# A minibinder against a Nocardioides nucleotidyltransferase

The surface covered on this Nocardioides nucleotidyltransferase is made of short helical segments and their adjoining loops. It combines small side chains, prolines and exposed backbone with tryptophan and several basic residues.

Target sequence: MKELDAGSVVDLLQTLHDRLFARSARVGLYVVGGAAMLLAHGRQLGTGDVDVAGSTPATDEVARDVAIERGLAMGWLNAAAAPWVPPSPECAQARPGTEGLTVHVAPPRHLLAMKLAAWRPKDEEDLVDLLQACDLSTATAEEVADVLYEVYTVEDSLPGLLSVPGSDPEQTRVEAVARARDALALL

Starting binder, 64 residues: MEEFMSKFFKKVAKIESKEELLELSIEFLSFFAENMEDSEDDIWNYNKGLKDLRLAYEYLEKKQ

The two are predicted to dock like this:
Amino acid sequence: MKELDAGSVVDLLQTLHDRLFARSARVGLYVVGGAAMLLAHGRQLGTGDVDVAGSTPATDEVARDVAIERGLAMGWLNAAAAPWVPPSPECAQARPGTEGLTVHVAPPRHLLAMKLAAWRPKDEEDLVDLLQACDLSTATAEEVADVLYEVYTVEDSLPGLLSVPGSDPEQTRVEAVARARDALALL
Amino acid sequence: MEEFMSKFFKKVAKIESKEELLELSIEFLSFFAENMEDSEDDIWNYNKGLKDLRLAYEYLEKKQ
Repeated sequence: MKELDAGSVVDLLQTLHDRLFARSARVGLYVVGGAAMLLAHGRQLGTGDVDVAGSTPATDEVARDVAIERGLAMGWLNAAAAPWVPPSPECAQARPGTEGLTVHVAPPRHLLAMKLAAWRPKDEEDLVDLLQACDLSTATAEEVADVLYEVYTVEDSLPGLLSVPGSDPEQTRVEAVARARDALALL
Repeated sequence: MEEFMSKFFKKVAKIESKEELLELSIEFLSFFAENMEDSEDDIWNYNKGLKDLRLAYEYLEKKQ
């Protein structure tokens, strides 16, 4: 699978916009993951996909057409991270607006929270970059853990994301701090 | 997949009994048997769900 650089991601999003505009569709995409790091947060390495929240069947159809035309993987636009995307005012900035595509890229604190919650080993380099972007490189584990609580506030869903059965607040905090400590140890 | 996993995380967080855990485990396995593709993301979600179910069992054992 060919990796996408920042220019390729921008071009693909512009192409989606143009085709959705031509169909009078209004779609909002909240860009997370490696594509967000590439577009806005200093990532130098490419990404394998564009991970978003807010896609629609019409957008998925256009994305598949583009994949065929350009020889991309059929899932280059996907929503794999959606379970970890918090419902928040930040995500709401990607709501559909004018015709075509509205795009909002997740800010570093939200990306940091999502990676702490999901903690996929392949993303450890992003954790280092995000700690630096959030100015948390010299913070305590407790201060880094607070980012999880800052981001995941709307529905108290954090215990489940952190694999804490029974929603125990004390154990949830212990797990949040442990993940924060592990992230700081990558520095 | 995404809607199922979001609901699954909430159910595990609120788990109170082994009877609930059995029902959730059956639901989880049935969903993945019907919907899982051979993709890195589906495999990750499957393995995470299995871990969460195991931790829920251990949690319920300690409550007894």

All structures and binding effects here are computed, and none has been tested by experiment. Each design makes one or two swaps in the binder and is compared with the current lead, the best design up to that point. The starting binder is the first lead, and it has no reliable placement on the target.

## The binder's first and third helices

K48L+D52L ranks lower than the start. Two charged side chains on helix 3 become leucines, which can offer neither salt bridges nor side-chain hydrogen bonds. The placement stays uncertain, so no particular contact explains the drop.

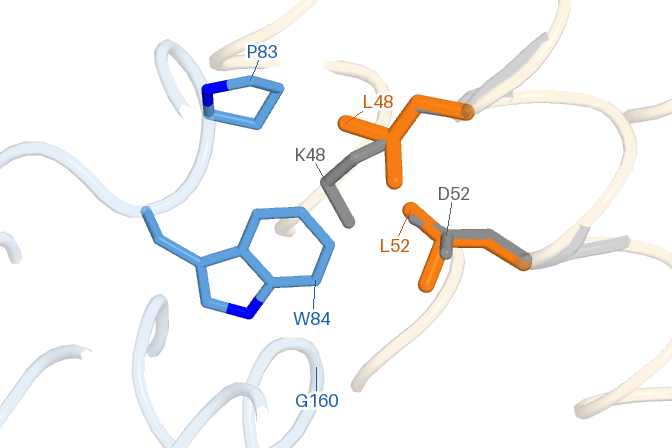
K48L+D52L near target P83, W84 and G160, with the old binder overlaid on the new pose, old side chains in gray, new ones in orange and target residues in blue. Each close-up shows one of several predicted models, with close polar atoms joined by dashes; only those that persist from model to model count as bonds in the text.

For M5L+A13L, the predicted effect is negative. On helix 1, a flexible methionine becomes branched and a small alanine becomes bulkier. Neither version settles on the target, and the two swaps cannot be judged separately.

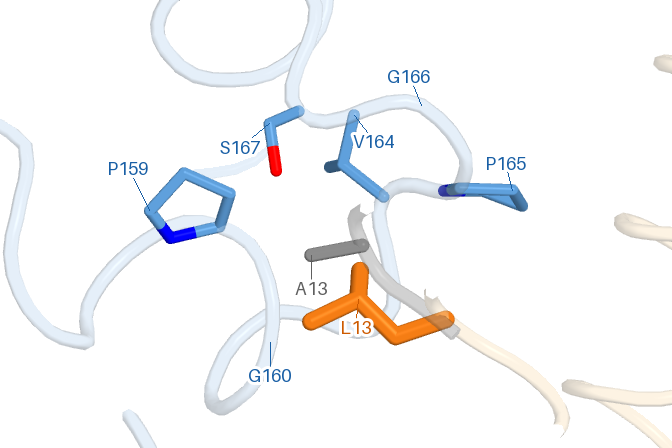
A13L beside target P159, G160 and V164 through S167.

A56I is predicted to bind worse. Isoleucine is larger than alanine and less favorable in a helix, which could matter on helix 3, but there is no dependable interface against which to check that idea.

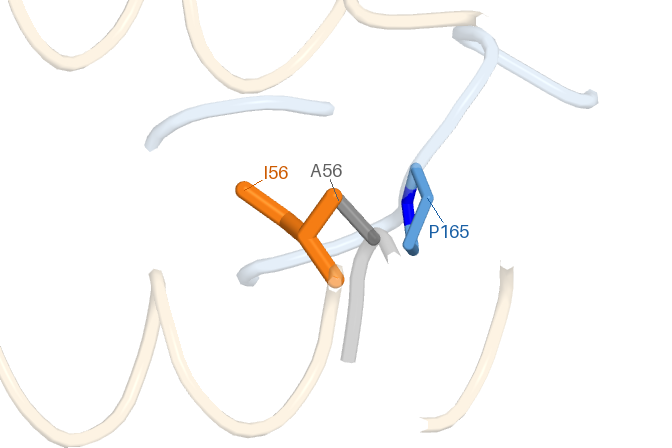
A56I with target P165.

N45K+L55T leaves the ranking essentially unchanged. These helix 3 positions do acquire defined contacts: K45 hydrogen-bonds to the backbone of target A80 and lies against W84, while T55 rests on target P165. The contacts bring no clear predicted benefit, and the start remains the lead.

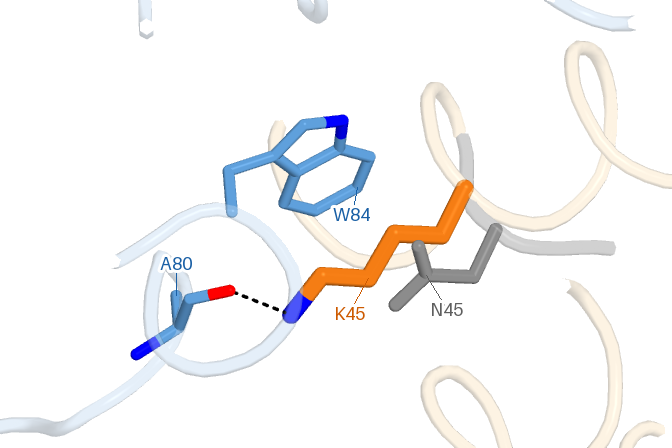
N45K with target A80 and W84.

With D52E+Y59K, computed binding goes down. Helix 3 gets a longer acidic side chain and trades an aromatic ring for a positive charge. The binder's position is again unresolved, leaving the cause open.

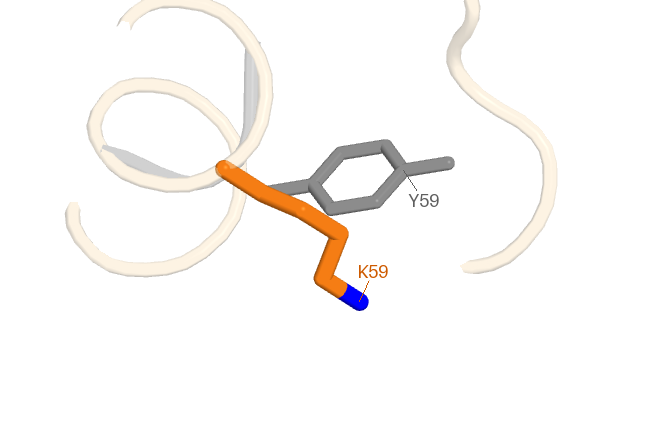
Y59K, with the old binder overlaid on the new pose and no target residue near enough to draw.

A13R+Y59F ranks lower. It puts a long, charged arginine on helix 1 and removes the tyrosine hydroxyl on helix 3, without producing trustworthy contacts at either site.

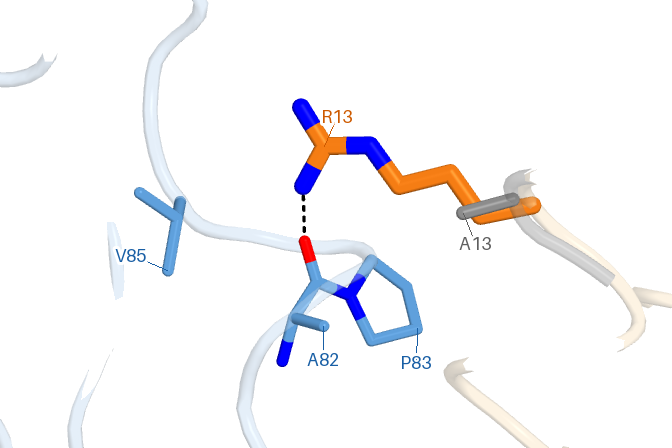
A13R near target A82, P83 and V85, with the old binder overlaid on the new pose.

A13Y+D41L is expected to reduce affinity. An aromatic ring replaces the helix 1 alanine, and leucine replaces an aspartate on helix 3. The model still cannot place the binder with confidence.

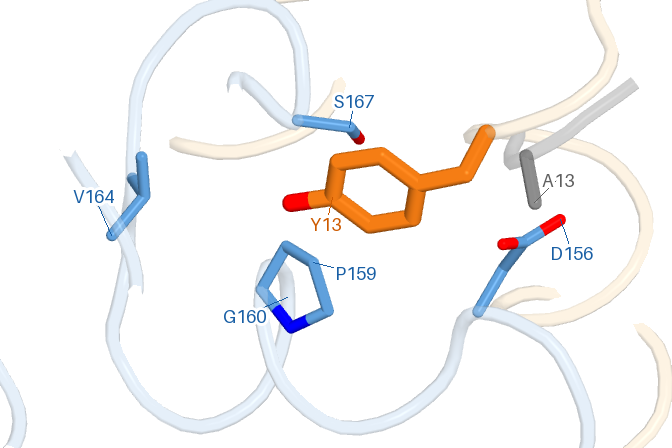
A13Y near target D156, P159, G160, V164 and S167, with the old binder overlaid on the new pose.

D41L alone also ranks lower, again without a settled placement. This swap is therefore unfavorable by itself, and the previous result need not reflect a cost of A13Y. Position 41 may prefer a polar side chain.

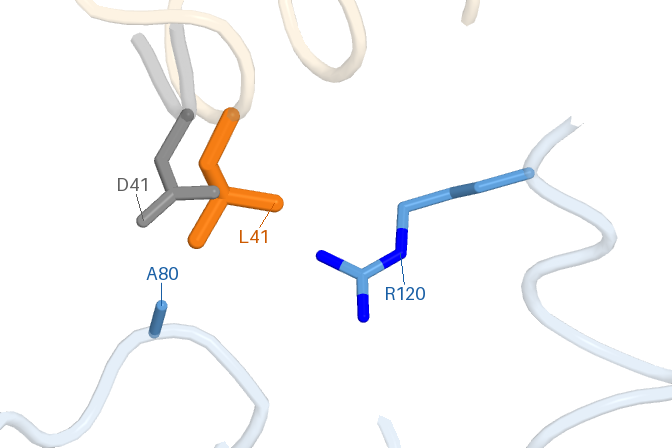
D41L with target A80 and R120.

## The surface from target W84 to the G160–S167 stretch

F9I is predicted to bind better and becomes the current lead. The binder now has a defined placement, with I9 on helix 1 nestled against target G160 and L161. Both phenylalanine and isoleucine are hydrophobic, so the gain probably comes from shape: the smaller, branched side chain may let the helix sit closer.

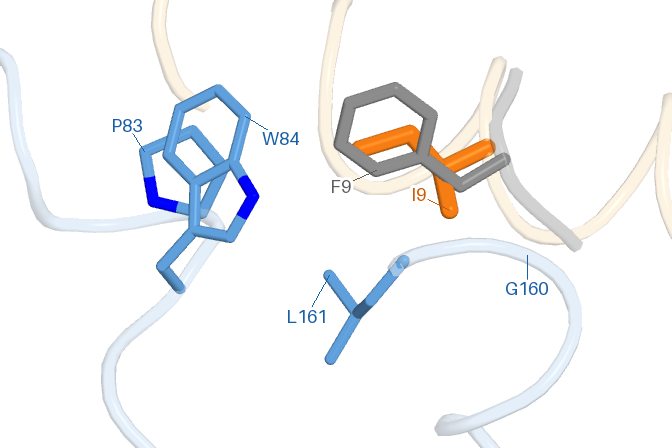
F9I with target P83, W84, G160 and L161.

Adding V12F+W44Y sends computed binding up sharply, and both swaps are carried forward. Binder V12 only grazes target P165 and G166, whereas F12 spreads across G160, S163, V164 and P165. A broad ring suits this stretch, where small side chains and a proline offer surface to cover.

On helix 3, Y44 keeps the packing that W44 has against target W84, A118 and R120, and binder E40 gains a salt bridge to target K122. The wider reach of F12 is a plausible source of the gain, but neither swap is tested alone.

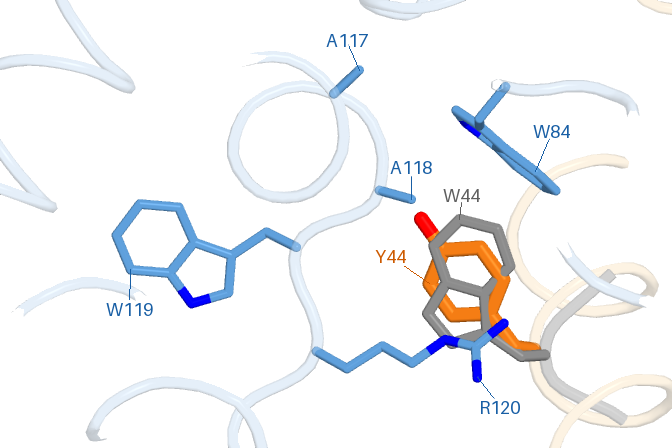
W44Y with target W84, A117, A118, W119 and R120.

The predicted effect of D41N+K48R is positive, making this design the current lead. N41 stays against target A80 and replaces the aspartate's salt bridge to R120 with a hydrogen bond. R48 retains the lysine's contact with target W84 and its hydrogen bonds to S163 and the backbone of G160 and L161, and it also reaches the backbone of A117.

Arginine can donate hydrogen bonds in several directions, which suits a cluster of backbone carbonyls and may outweigh its closeness to the like-charged target R179. Elsewhere, binder Y44 gains a hydrogen bond to the A118 backbone, while binder E2 loses touch with A80 and binder L55 with P165. The credit belongs to the pair of swaps.

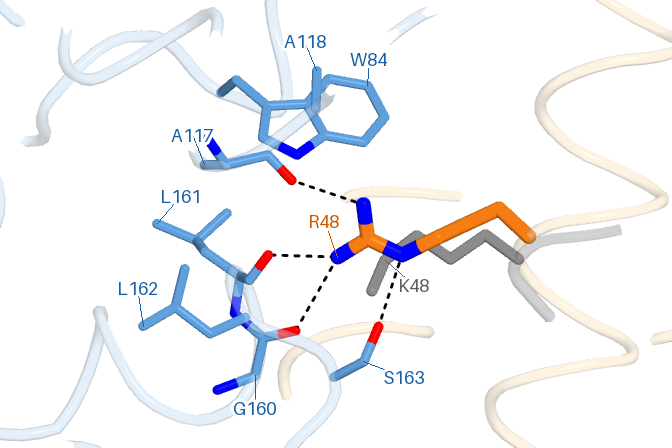
K48R with target W84, A117, A118 and G160 through S163.

## The target loops at G166 and A79, and the surface between them

A13T+R48S ranks far lower. Binder A13 hydrogen-bonds through its backbone to target G166 and S167. Threonine preserves this, adds packing against G160, and forms further hydrogen bonds to S167 and the backbone of G160 and V164.

S48, however, makes no lasting contact with the target, and binder Y44 loses its bond to A118. The likeliest reading is that serine is too short to maintain the arginine's network and the additions at position 13 cannot compensate.

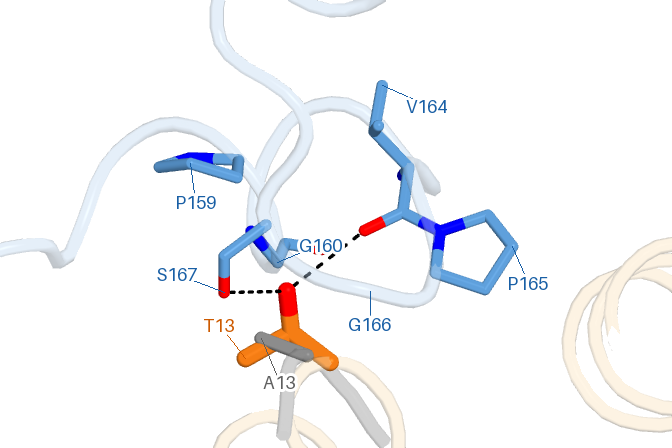
A13T with target P159, G160 and V164 through S167.

E2L+A13S is expected to reduce affinity substantially. Near the start of helix 1, E2 lies against target A79, A82 and P83, while L2 touches A80 in place of A82. S13 keeps the alanine's backbone bonds, and binder Y44 loses its packing against A118. These modest shifts do not explain so large a drop.

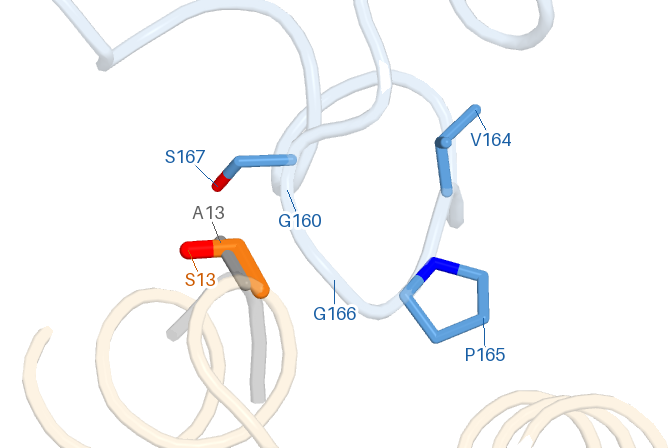
A13S with target G160 and V164 through S167.

E2M+A56Y is predicted to bind much worse. In the lead, E2 rests on the target's A79–P83 patch and A56 just brushes P165. After the swaps, the binder has no reliable placement at all. Tyrosine may be too large for position 56, consistent with the earlier isoleucine result, though E2M could also contribute.

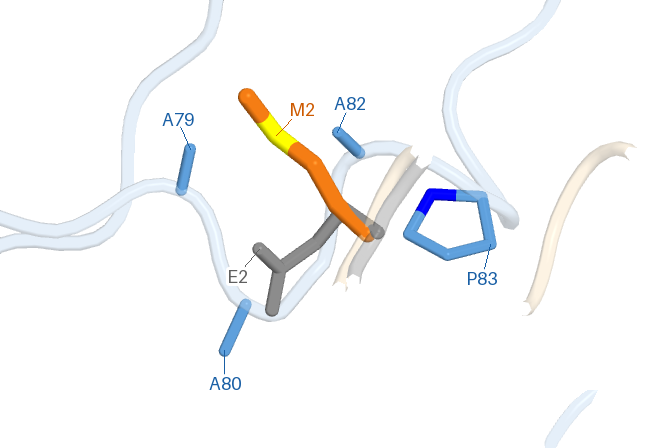
E2M with target A79, A80, A82 and P83.

Computed binding goes down with E2M+A13E. M2 touches target A79 and A82 but loses P83. E13 keeps the backbone bonds to G166 and S167, lies against S157, P159, G160 and S167, and adds hydrogen bonds to S167 and the G160 backbone. Binder D52 meanwhile stops packing against S163.

The extra contacts yield no net gain, perhaps because partly burying a carboxylate is costly. Since the binder stays in place with M2 here, A56Y looks the likelier reason for the previous design's lost placement.

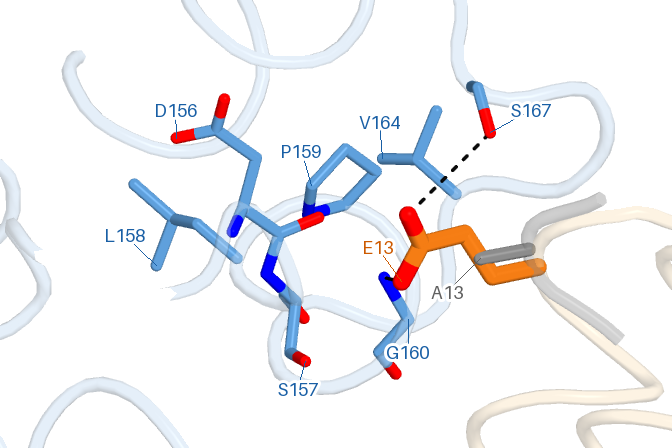
A13E with target D156 through G160, V164 and S167.

For I9E+I15V, the predicted effect is strongly negative. Where I9 fits against target G160 and L161, E9 only skims G160. In the loop after helix 1, shortening I15 to valine removes a light contact with target P165 and G166. Binder E2 and L55 regain A80 and P165, respectively, without rescuing the design. Putting a charge on a hydrophobic patch is the probable cause, although the swaps are not separated.

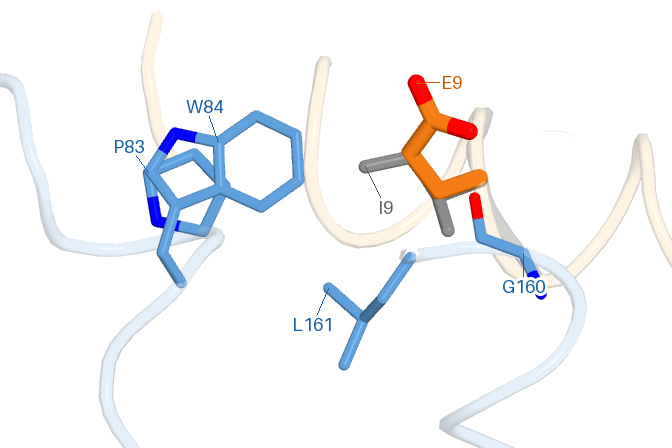
I9E with target P83, W84, G160 and L161.

## The whole interface

The best design carries F9I+V12F+D41N+W44Y+K48R. It ranks far higher than the start, and its interface is predicted with confidence.

Final binder: MEEFMSKFIKKFAKIESKEELLELSIEFLSFFAENMEDSENDIYNYNRGLKDLRLAYEYLEKKQ

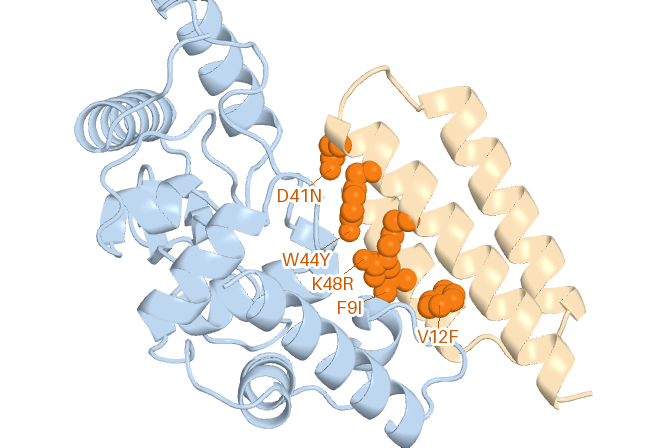
The final complex, with the target in pale blue, the binder in pale orange and side chains that differ from the start as orange spheres.

On helix 1, the predictions favor a compact hydrophobic side chain at binder position 9 against target G160 and L161, the only gain traced to a single swap. Beside it, they favor an aromatic ring at 12 covering G160 and S163 through P165. Alanine is enough at 13, whose backbone bonds to target G166 and S167.

On helix 3, the favored arrangement has tyrosine at 44 against target W84, A118 and R120, and a long hydrogen-bond donor, arginine, at 48 reaching S163 and the backbone of A117, G160 and L161. Polar N41 meets target R120, and acidic E40 pairs with K122. Binder D52 contacts S163, while Y59 lies over P165 and G166. Both R48 and binder K51 sit near target R179, a possible repulsion whose cost is unknown.

The predictions argue against a charge at 9, a short side chain at 48, leucine at 41 and added bulk at 56. Every design replacing E2 or A13 also ranks lower, so both are reasonable to keep. Apart from D41L and A56I, which are tested only in the starting binder, these cautions rest on paired swaps and do not establish the effect of any one residue.